The target is the KH type-2 domain of ribosomal protein uS3 from Mycoplasma capricolum subsp. capricolum: IRTALFKLLKDAAVSKIDIERTTKDLTLFIKTARPAIVLGQEGKNIEKIVLAVRKTVKNKKLIVNVRVIE

The starting antibody Fv: VH: QVQLQQSGAEVKKPGSSVKVSCKASGGDFSDNAMSWVRQAPGQGLEWMGGIVPLNDTANYAQKFQGRVTITADESTSTAYMELSSLRSEDTAVYYCAQEKTSINALAYWGKGTLVTVSS VL: SYVLTQPPSASGTPGQRVAISCSGSNSNSRRINIHWYQQLPGAAPKLLIYSYSMRPSGVPDRFSGSNSGTSASLAISRLQSEDEADYYCAANPGPPTGNVFGGGTKVTVL

Backbone model:
Amino acid sequence: IRTALFKLLKDAAVSKIDIERTTKDLTLFIKTARPAIVLGQEGKNIEKIVLAVRKTVKNKKLIVNVRVIE
Amino acid sequence: QVQLQQSGAEVKKPGSSVKVSCKASGGDFSDNAMSWVRQAPGQGLEWMGGIVPLNDTANYAQKFQGRVTITADESTSTAYMELSSLRSEDTAVYYCAQEKTSINALAYWGKGTLVTVSS
Amino acid sequence: SYVLTQPPSASGTPGQRVAISCSGSNSNSRRINIHWYQQLPGAAPKLLIYSYSMRPSGVPDRFSGSNSGTSASLAISRLQSEDEADYYCAANPGPPTGNVFGGGTKVTVL
């Protein structure tokens, strides 16, 4: 998961990705100097991140929470 | 743009239940949580709970656990909040609000549904 | 449990700058973004600022947000009469807590 996300976000100055898991969801904490770039216009880049995580873990119904932290 | 249409005002007796609906148009209903937030007269905002329609996962504020049921119907893009064992202090405006998963914030709000509980 | 604390009121005259603080409780608040909602009299709340400082489309640039450690601040520059409203900070620590609102700040334009 981290490897795929760092690849996807290589131009967004991401310094750290923490992952917390429960039985029902997965929460990503993405630390970046450029939160607007990670978010994208109206959060559209986050949608790409969610899709990439669901694909990597092979679960289309996984709830993925994304927290972008400066 | 997402628009949220809520059902009309209700007057209820103590001990009864109320079920408020919230129909979403536009946007992605399945992927974004629908939250319910109430506001008693002259008071602040109070989160009651929410549901993610994608996998029917509901979460409730501890204060309302056991009295509130939140459901979603993907075929109609409609969420529902049912509050049971009503008391006079449940008199409030009940809002639905869509939490955009990408920002974890309540991006779109319904206009509210006044529920009055009077004996 | 997670609590957001904000002053109950703030005031200013037209043209002034008003700032509203929001303090988060407890140890995990560095991983929790704070948002701001405006509620005009008689209206539903509206998202004003998300993730401390991001402004949605249609929100005037005289509204700005910032953070300092685990606290947030909303600033209204060039205060106008239509800014008279209640302002709520909020966060979502995630399950089991869910969404949390501050107590609200009533801004009065004198």

The target site spans strands carrying D18, E20, F29 and I63 to I69, helical residues including A36, L39 and I46, and nearby loops. Numbering is sequential along each chain. All structures and binding effects here are computed, not measured.

## Step 1: heavy-chain T57R, light-chain R31N

The starting parent has no reliable pose, so neither old residue has assignable contacts. The predicted call on T57R/R31N: worse. The variant also lacks a pose, leaving the drop unexplained.

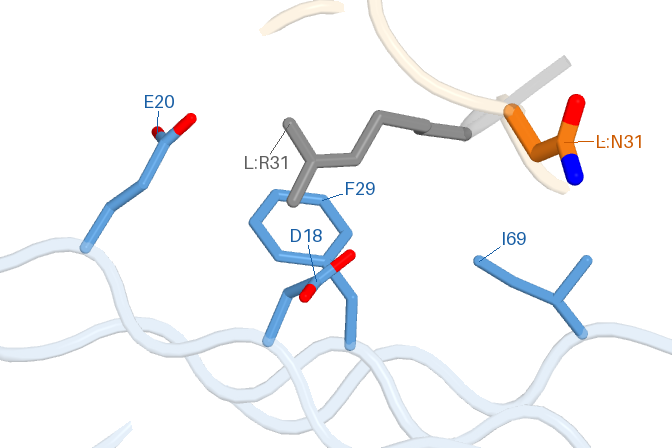
Light-chain R31N near target D18, E20 and F29, with the old side chain gray, the new one orange and target residues blue. Here and below, any dashes link polar atoms that lie close in one sampled model; only those that persist from model to model count as bonds in the text.

## Step 2: heavy-chain L54I/I103Y

Again the old residues' partners are unknown. Swap in L54I/I103Y and the Fv is predicted to bind much like the parent. It still does not dock convincingly, and the parent stays.

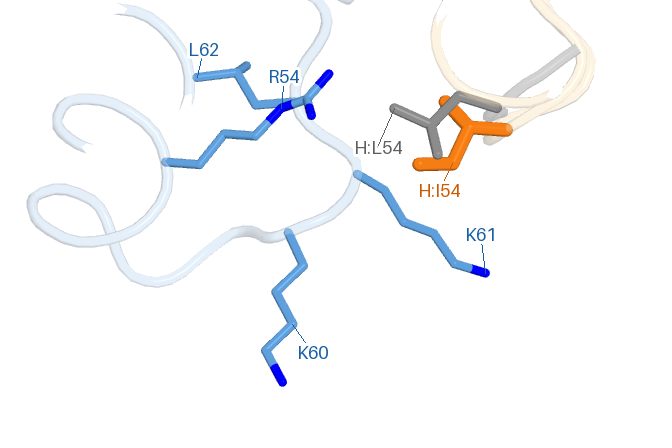
Heavy-chain L54I near target R54, K60, K61 and L62.

## Step 3: light-chain N33L/N92Q

These asparagines, in CDR-L1 and CDR-L3, have no assignable contacts either. The predicted effect of N33L/N92Q is strongly favorable, making this the parent. A pose emerges in which L33 packs against target R67 and the Q92 backbone hydrogen-bonds to it. Leucine plausibly suits arginine's aliphatic stem, but the mutations share the credit.

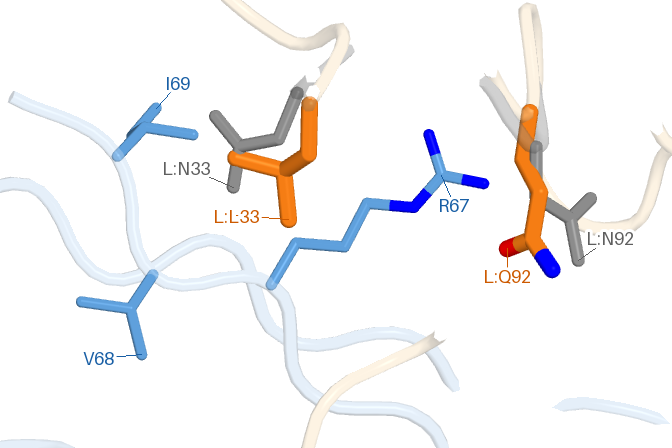
Light-chain N33L/N92Q near target R67, V68 and I69.

## Step 4: light-chain M54Q

M54 in CDR-L2 rests on target P35, A36 and L39. The modelled verdict on M54Q: destabilizing for binding. Glutamine keeps only L39, and heavy-chain N55 loses its hydrogen bond to the target K61 backbone. In this parent, methionine may cover the nonpolar patch better.

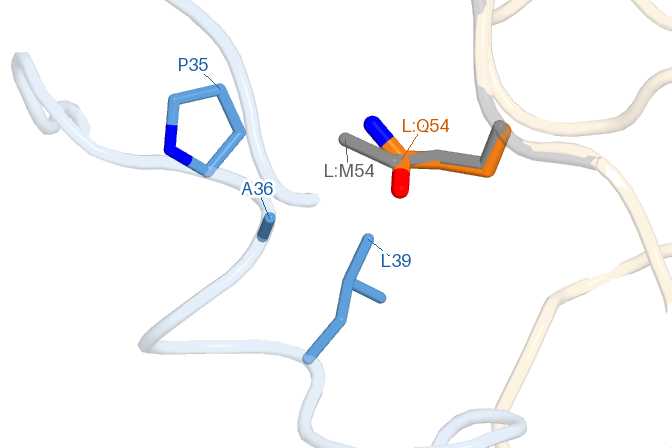
Light-chain M54Q near target P35, A36 and L39.

## Step 5: light-chain Q92N/P96G

In CDR-L3, the Q92 backbone bonds to target R67 and P96 leans on target D25. For Q92N/P96G, the predicted call is worse. N92 adds a hydrogen bond to R67, but G96 loses contact. Light-chain R30 also takes over R31's salt bridges to target D18 and E20, and R31 leaves target F29. That rearrangement may outweigh the added bond.

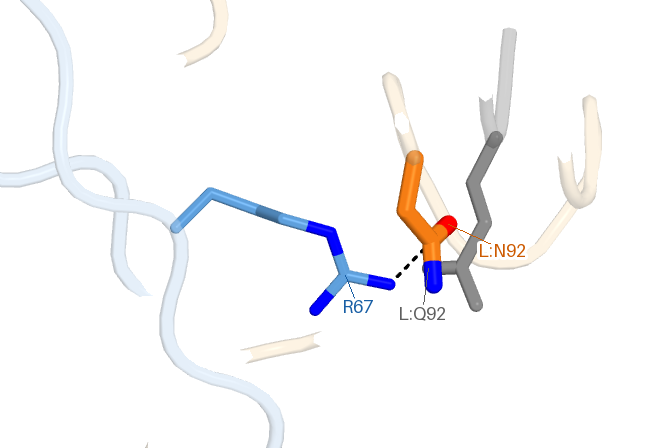
Light-chain Q92N near target R67.

## Step 6: light-chain S57D

S57 in CDR-L2 hydrogen-bonds to target E42 through its backbone. Put in S57D and you get a weaker predicted binder. The bond survives, but aspartate now presses against the glutamate, so charge repulsion is the likely cost.

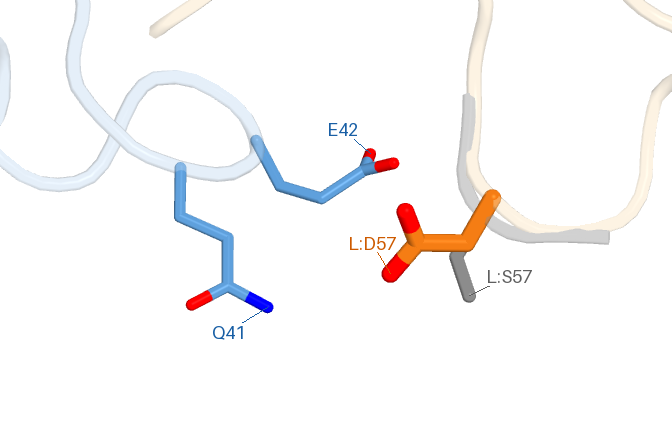
Light-chain S57D near target Q41 and E42.

## Step 7: heavy-chain T101Q

T101 in CDR-H3 only grazes target V64 and N65. The computed effect of T101Q on binding is favorable, and it joins the parent. Glutamine hydrogen-bonds to the V64 backbone, probably because its longer side chain can reach the strand. Heavy-chain L54 also gains packing on target I63.

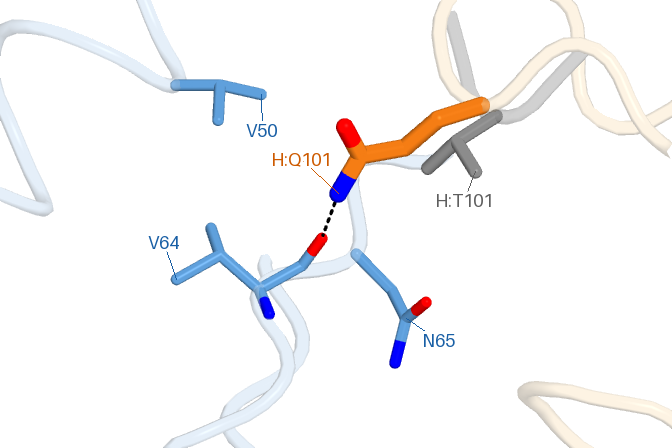
Heavy-chain T101Q near target V50, V64 and N65.

## Step 8: heavy-chain T57S

T57 in CDR-H2 sits against target K24. The verdict on T57S is neutral for predicted binding, so it is not kept. Serine only brushes target K24 and I63, while the light-chain G94 backbone gains a bond to target R67. Threonine's methyl group seems dispensable.

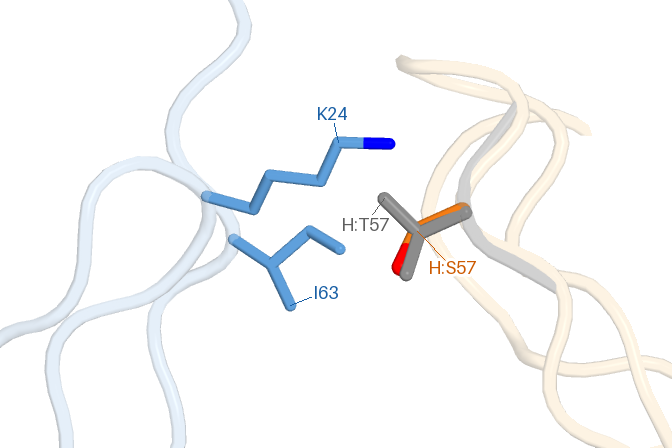
Heavy-chain T57S near target K24 and I63.

## Step 9: light-chain M54Q/P96N

M54 covers target P35, A36 and L39, while P96 now just skims target D25, I63 and N65. The predicted call on M54Q/P96N: no real difference, so the parent stands. Q54 holds A36 and L39, and N96 hydrogen-bonds to D25. That bond might offset a cost of glutamine, although the parent has also changed since step 4.

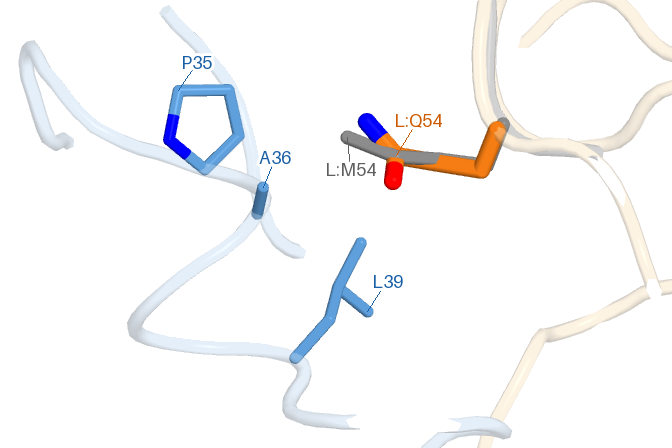
Light-chain M54Q near target P35, A36 and L39.

## Step 10: heavy-chain Q101V, light-chain Q92N

Q101 bonds to the target V64 backbone, and the Q92 backbone to target R67. Swap in Q101V/Q92N and the Fv is predicted to bind far more weakly. Both bonds vanish, and valine's side chain cannot form one. Light-chain R31 again leaves target D18, E20 and F29. It does so in both Q92N variants, which casts suspicion on that mutation without isolating it.

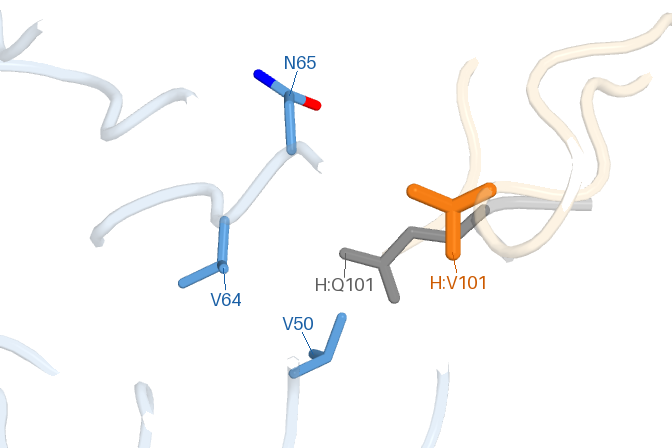
Heavy-chain Q101V near target V50, V64 and N65.

## Step 11: heavy-chain T57S, light-chain G94Q

T57 lies against target K24, and G94 in CDR-L3 hardly meets target R67. The modelled effect of T57S/G94Q is neutral, and neither is kept. S57 makes only glancing contact and Q94 finds no steady partner. Since T57S alone is also neutral, position 94 appears to tolerate glutamine without using it.

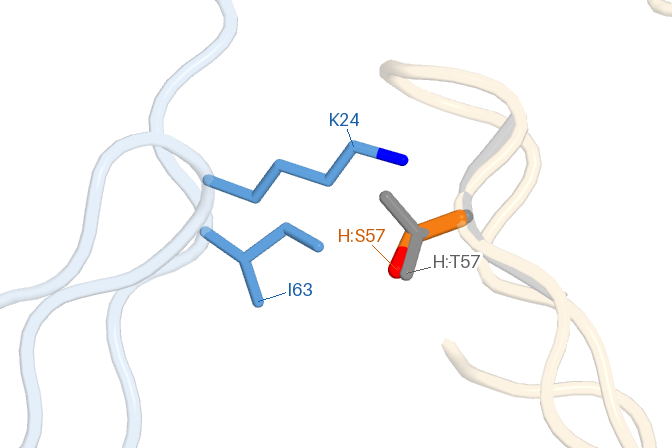
Heavy-chain T57S near target K24 and I63.

## Step 12: heavy-chain N104W, light-chain R30N

N104 in CDR-H3 hydrogen-bonds to the target V66 backbone, while R30 in CDR-L1 grazes target I69. The predicted verdict on N104W/R30N: strongly destabilizing. No reliable pose remains. Tryptophan may be too bulky against the strand, but R30N could contribute too.

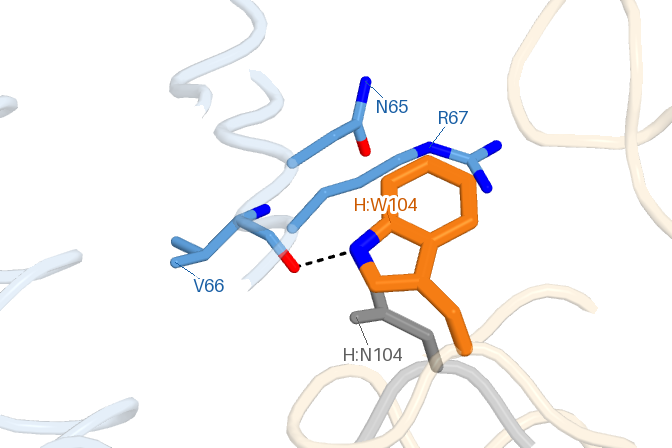
Heavy-chain N104W near target N65, V66 and R67.

## Step 13: heavy-chain A107K, light-chain M54Q

A107 in CDR-H3 has no steady partner, and M54 still covers target P35, A36 and L39. For A107K/M54Q the predicted call is better, and both enter the parent. K107 brushes target E42, Q54 packs on A36 and L39, and light-chain S57 gains another hydrogen bond to E42. Positive charge near that glutamate may help. Given steps 4 and 9, glutamine's value seems to depend on context, and neither mutation can be credited alone.

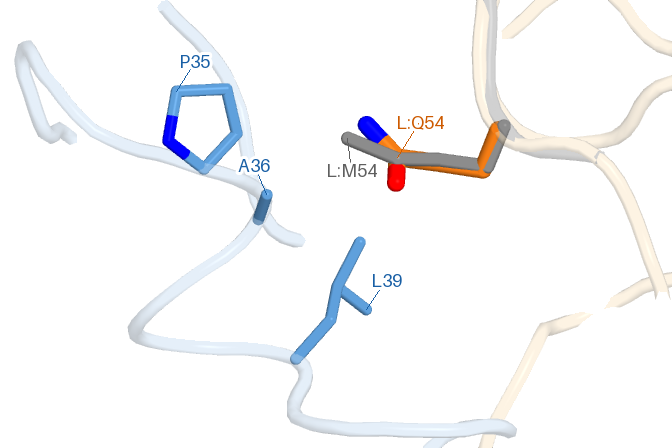
Light-chain M54Q near target P35, A36 and L39.

## Step 14: heavy-chain N104D

N104 holds its hydrogen bond to the target V66 backbone. With N104D, the Fv ends up a much weaker predicted binder. Aspartate forms a salt bridge with target R67, but the V66 bond goes, as do light-chain R31's contacts with target D18, E20 and F29. The likely lesson is that this position needs a small hydrogen-bond donor, which aspartate is not.

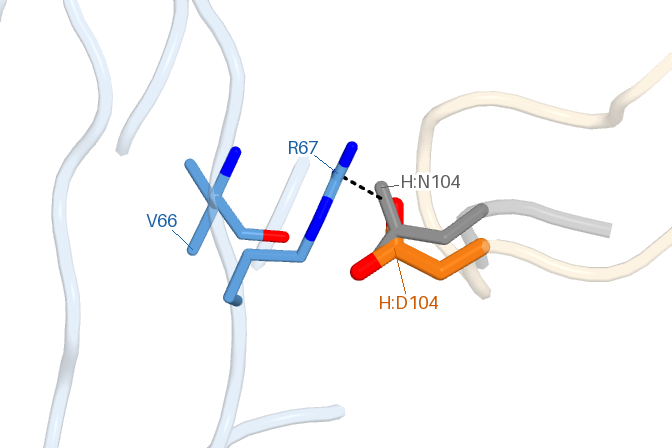
Heavy-chain N104D near target V66 and R67.

## Step 15: light-chain R31Y

R31 in CDR-L1 forms salt bridges with target D18 and E20 and lies on target F29. The predicted effect of R31Y is severely detrimental. Tyrosine packs on target F29 and I69 but cannot pair charges. Heavy-chain N55, T57 and N104 lose contacts too, suggesting that the arginine anchors the whole pose.

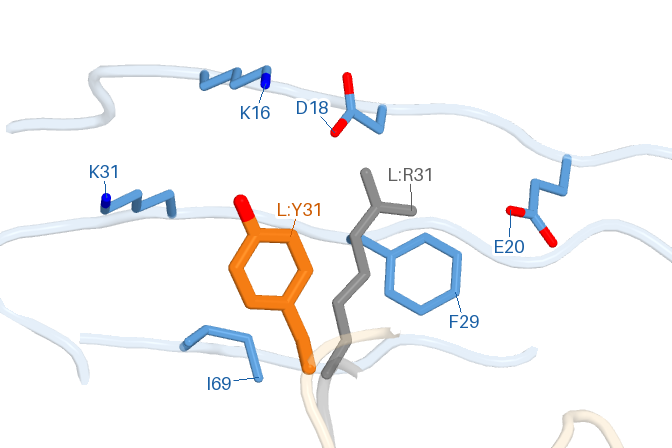
Light-chain R31Y near target D18, E20, F29 and I69.

## Step 16: heavy-chain K100L

K100 in CDR-H3 donates a hydrogen bond to the target E42 backbone. The computed verdict on K100L: strongly destabilizing for binding. Leucine finds no lasting partner, heavy-chain S102 loses its packing on target I46, and heavy-chain N55 and T57 lose contacts with target K24. Lysine's amine probably helps seat the loop.

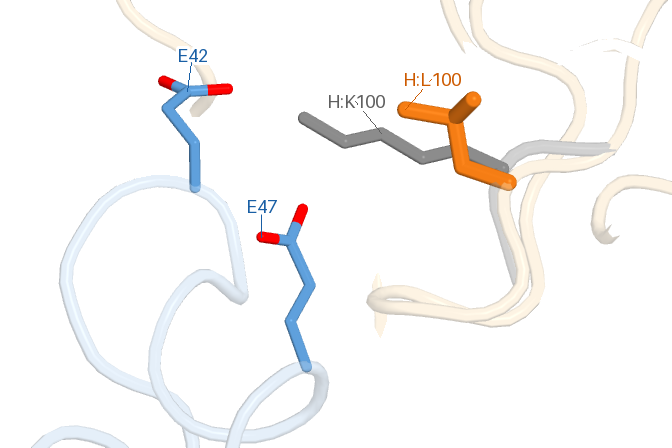
Heavy-chain K100L near target E42 and E47.

## Step 17: heavy-chain S102K, light-chain R31G

S102 in CDR-H3 nestles against target G43 and I46, while R31 engages target D18, E20 and F29. The predicted call on S102K/R31G: far worse. K102 keeps serine's partners, but G31 loses arginine's, with light-chain R30 only partly filling in. Heavy-chain K100 and N104 also lose their bonds to the target backbone. Removing R31 is a plausible cause, given step 15, though lysine may add crowding.

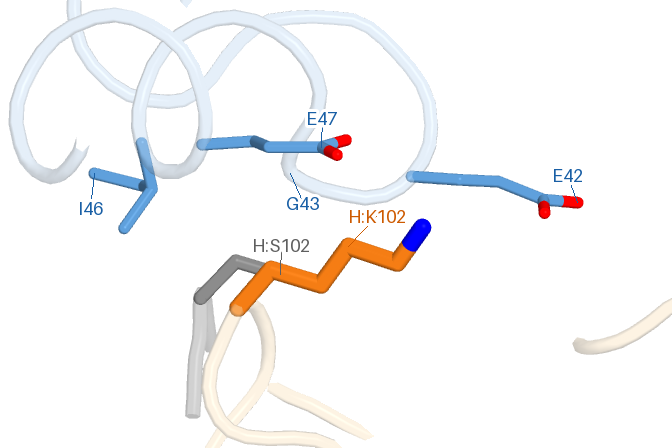
Heavy-chain S102K near target E42, G43, I46 and E47.

## The resulting design

The best design comes from step 13 and carries heavy-chain T101Q/A107K and light-chain N33L/M54Q/N92Q: VH: QVQLQQSGAEVKKPGSSVKVSCKASGGDFSDNAMSWVRQAPGQGLEWMGGIVPLNDTANYAQKFQGRVTITADESTSTAYMELSSLRSEDTAVYYCAQEKQSINALKYWGKGTLVTVSS VL: SYVLTQPPSASGTPGQRVAISCSGSNSNSRRILIHWYQQLPGAAPKLLIYSYSQRPSGVPDRFSGSNSGTSASLAISRLQSEDEADYYCAAQPGPPTGNVFGGGTKVTVL

It is predicted to bind far better than the start, with moderate confidence in the modelled interface.

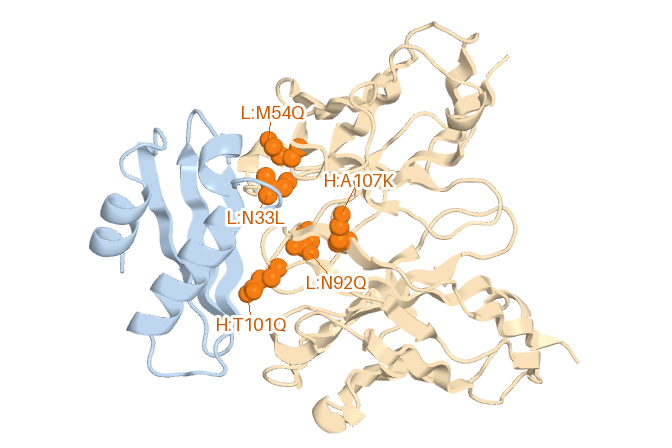
The final complex, with the target pale blue, the Fv pale orange and side chains that differ from the start as orange spheres.

## What this target wants

The predictions favor CDR-H3 side chains that can donate hydrogen bonds to the target backbone: heavy-chain K100 to target E42, Q101 to target V64 and N104 to target V66. They also favor arginine at light-chain 31, pairing with target D18 and E20 while resting on F29, and light-chain L33 with Q92 around target R67.

Supporting contacts in the model include heavy-chain V52, L54 and N55 around target I63, and heavy-chain D31 paired with target R54. Heavy-chain 57 and light-chain 94 tolerate the substitutions tried, while light-chain 54 depends on context.

The predictions argue against an acid at light-chain 57 beside target E42, nonpolar replacements for the CDR-H3 donors, and removing the charge at light-chain 31. Be wary, too, of a new contact to target R67 that comes at the expense of those anchors.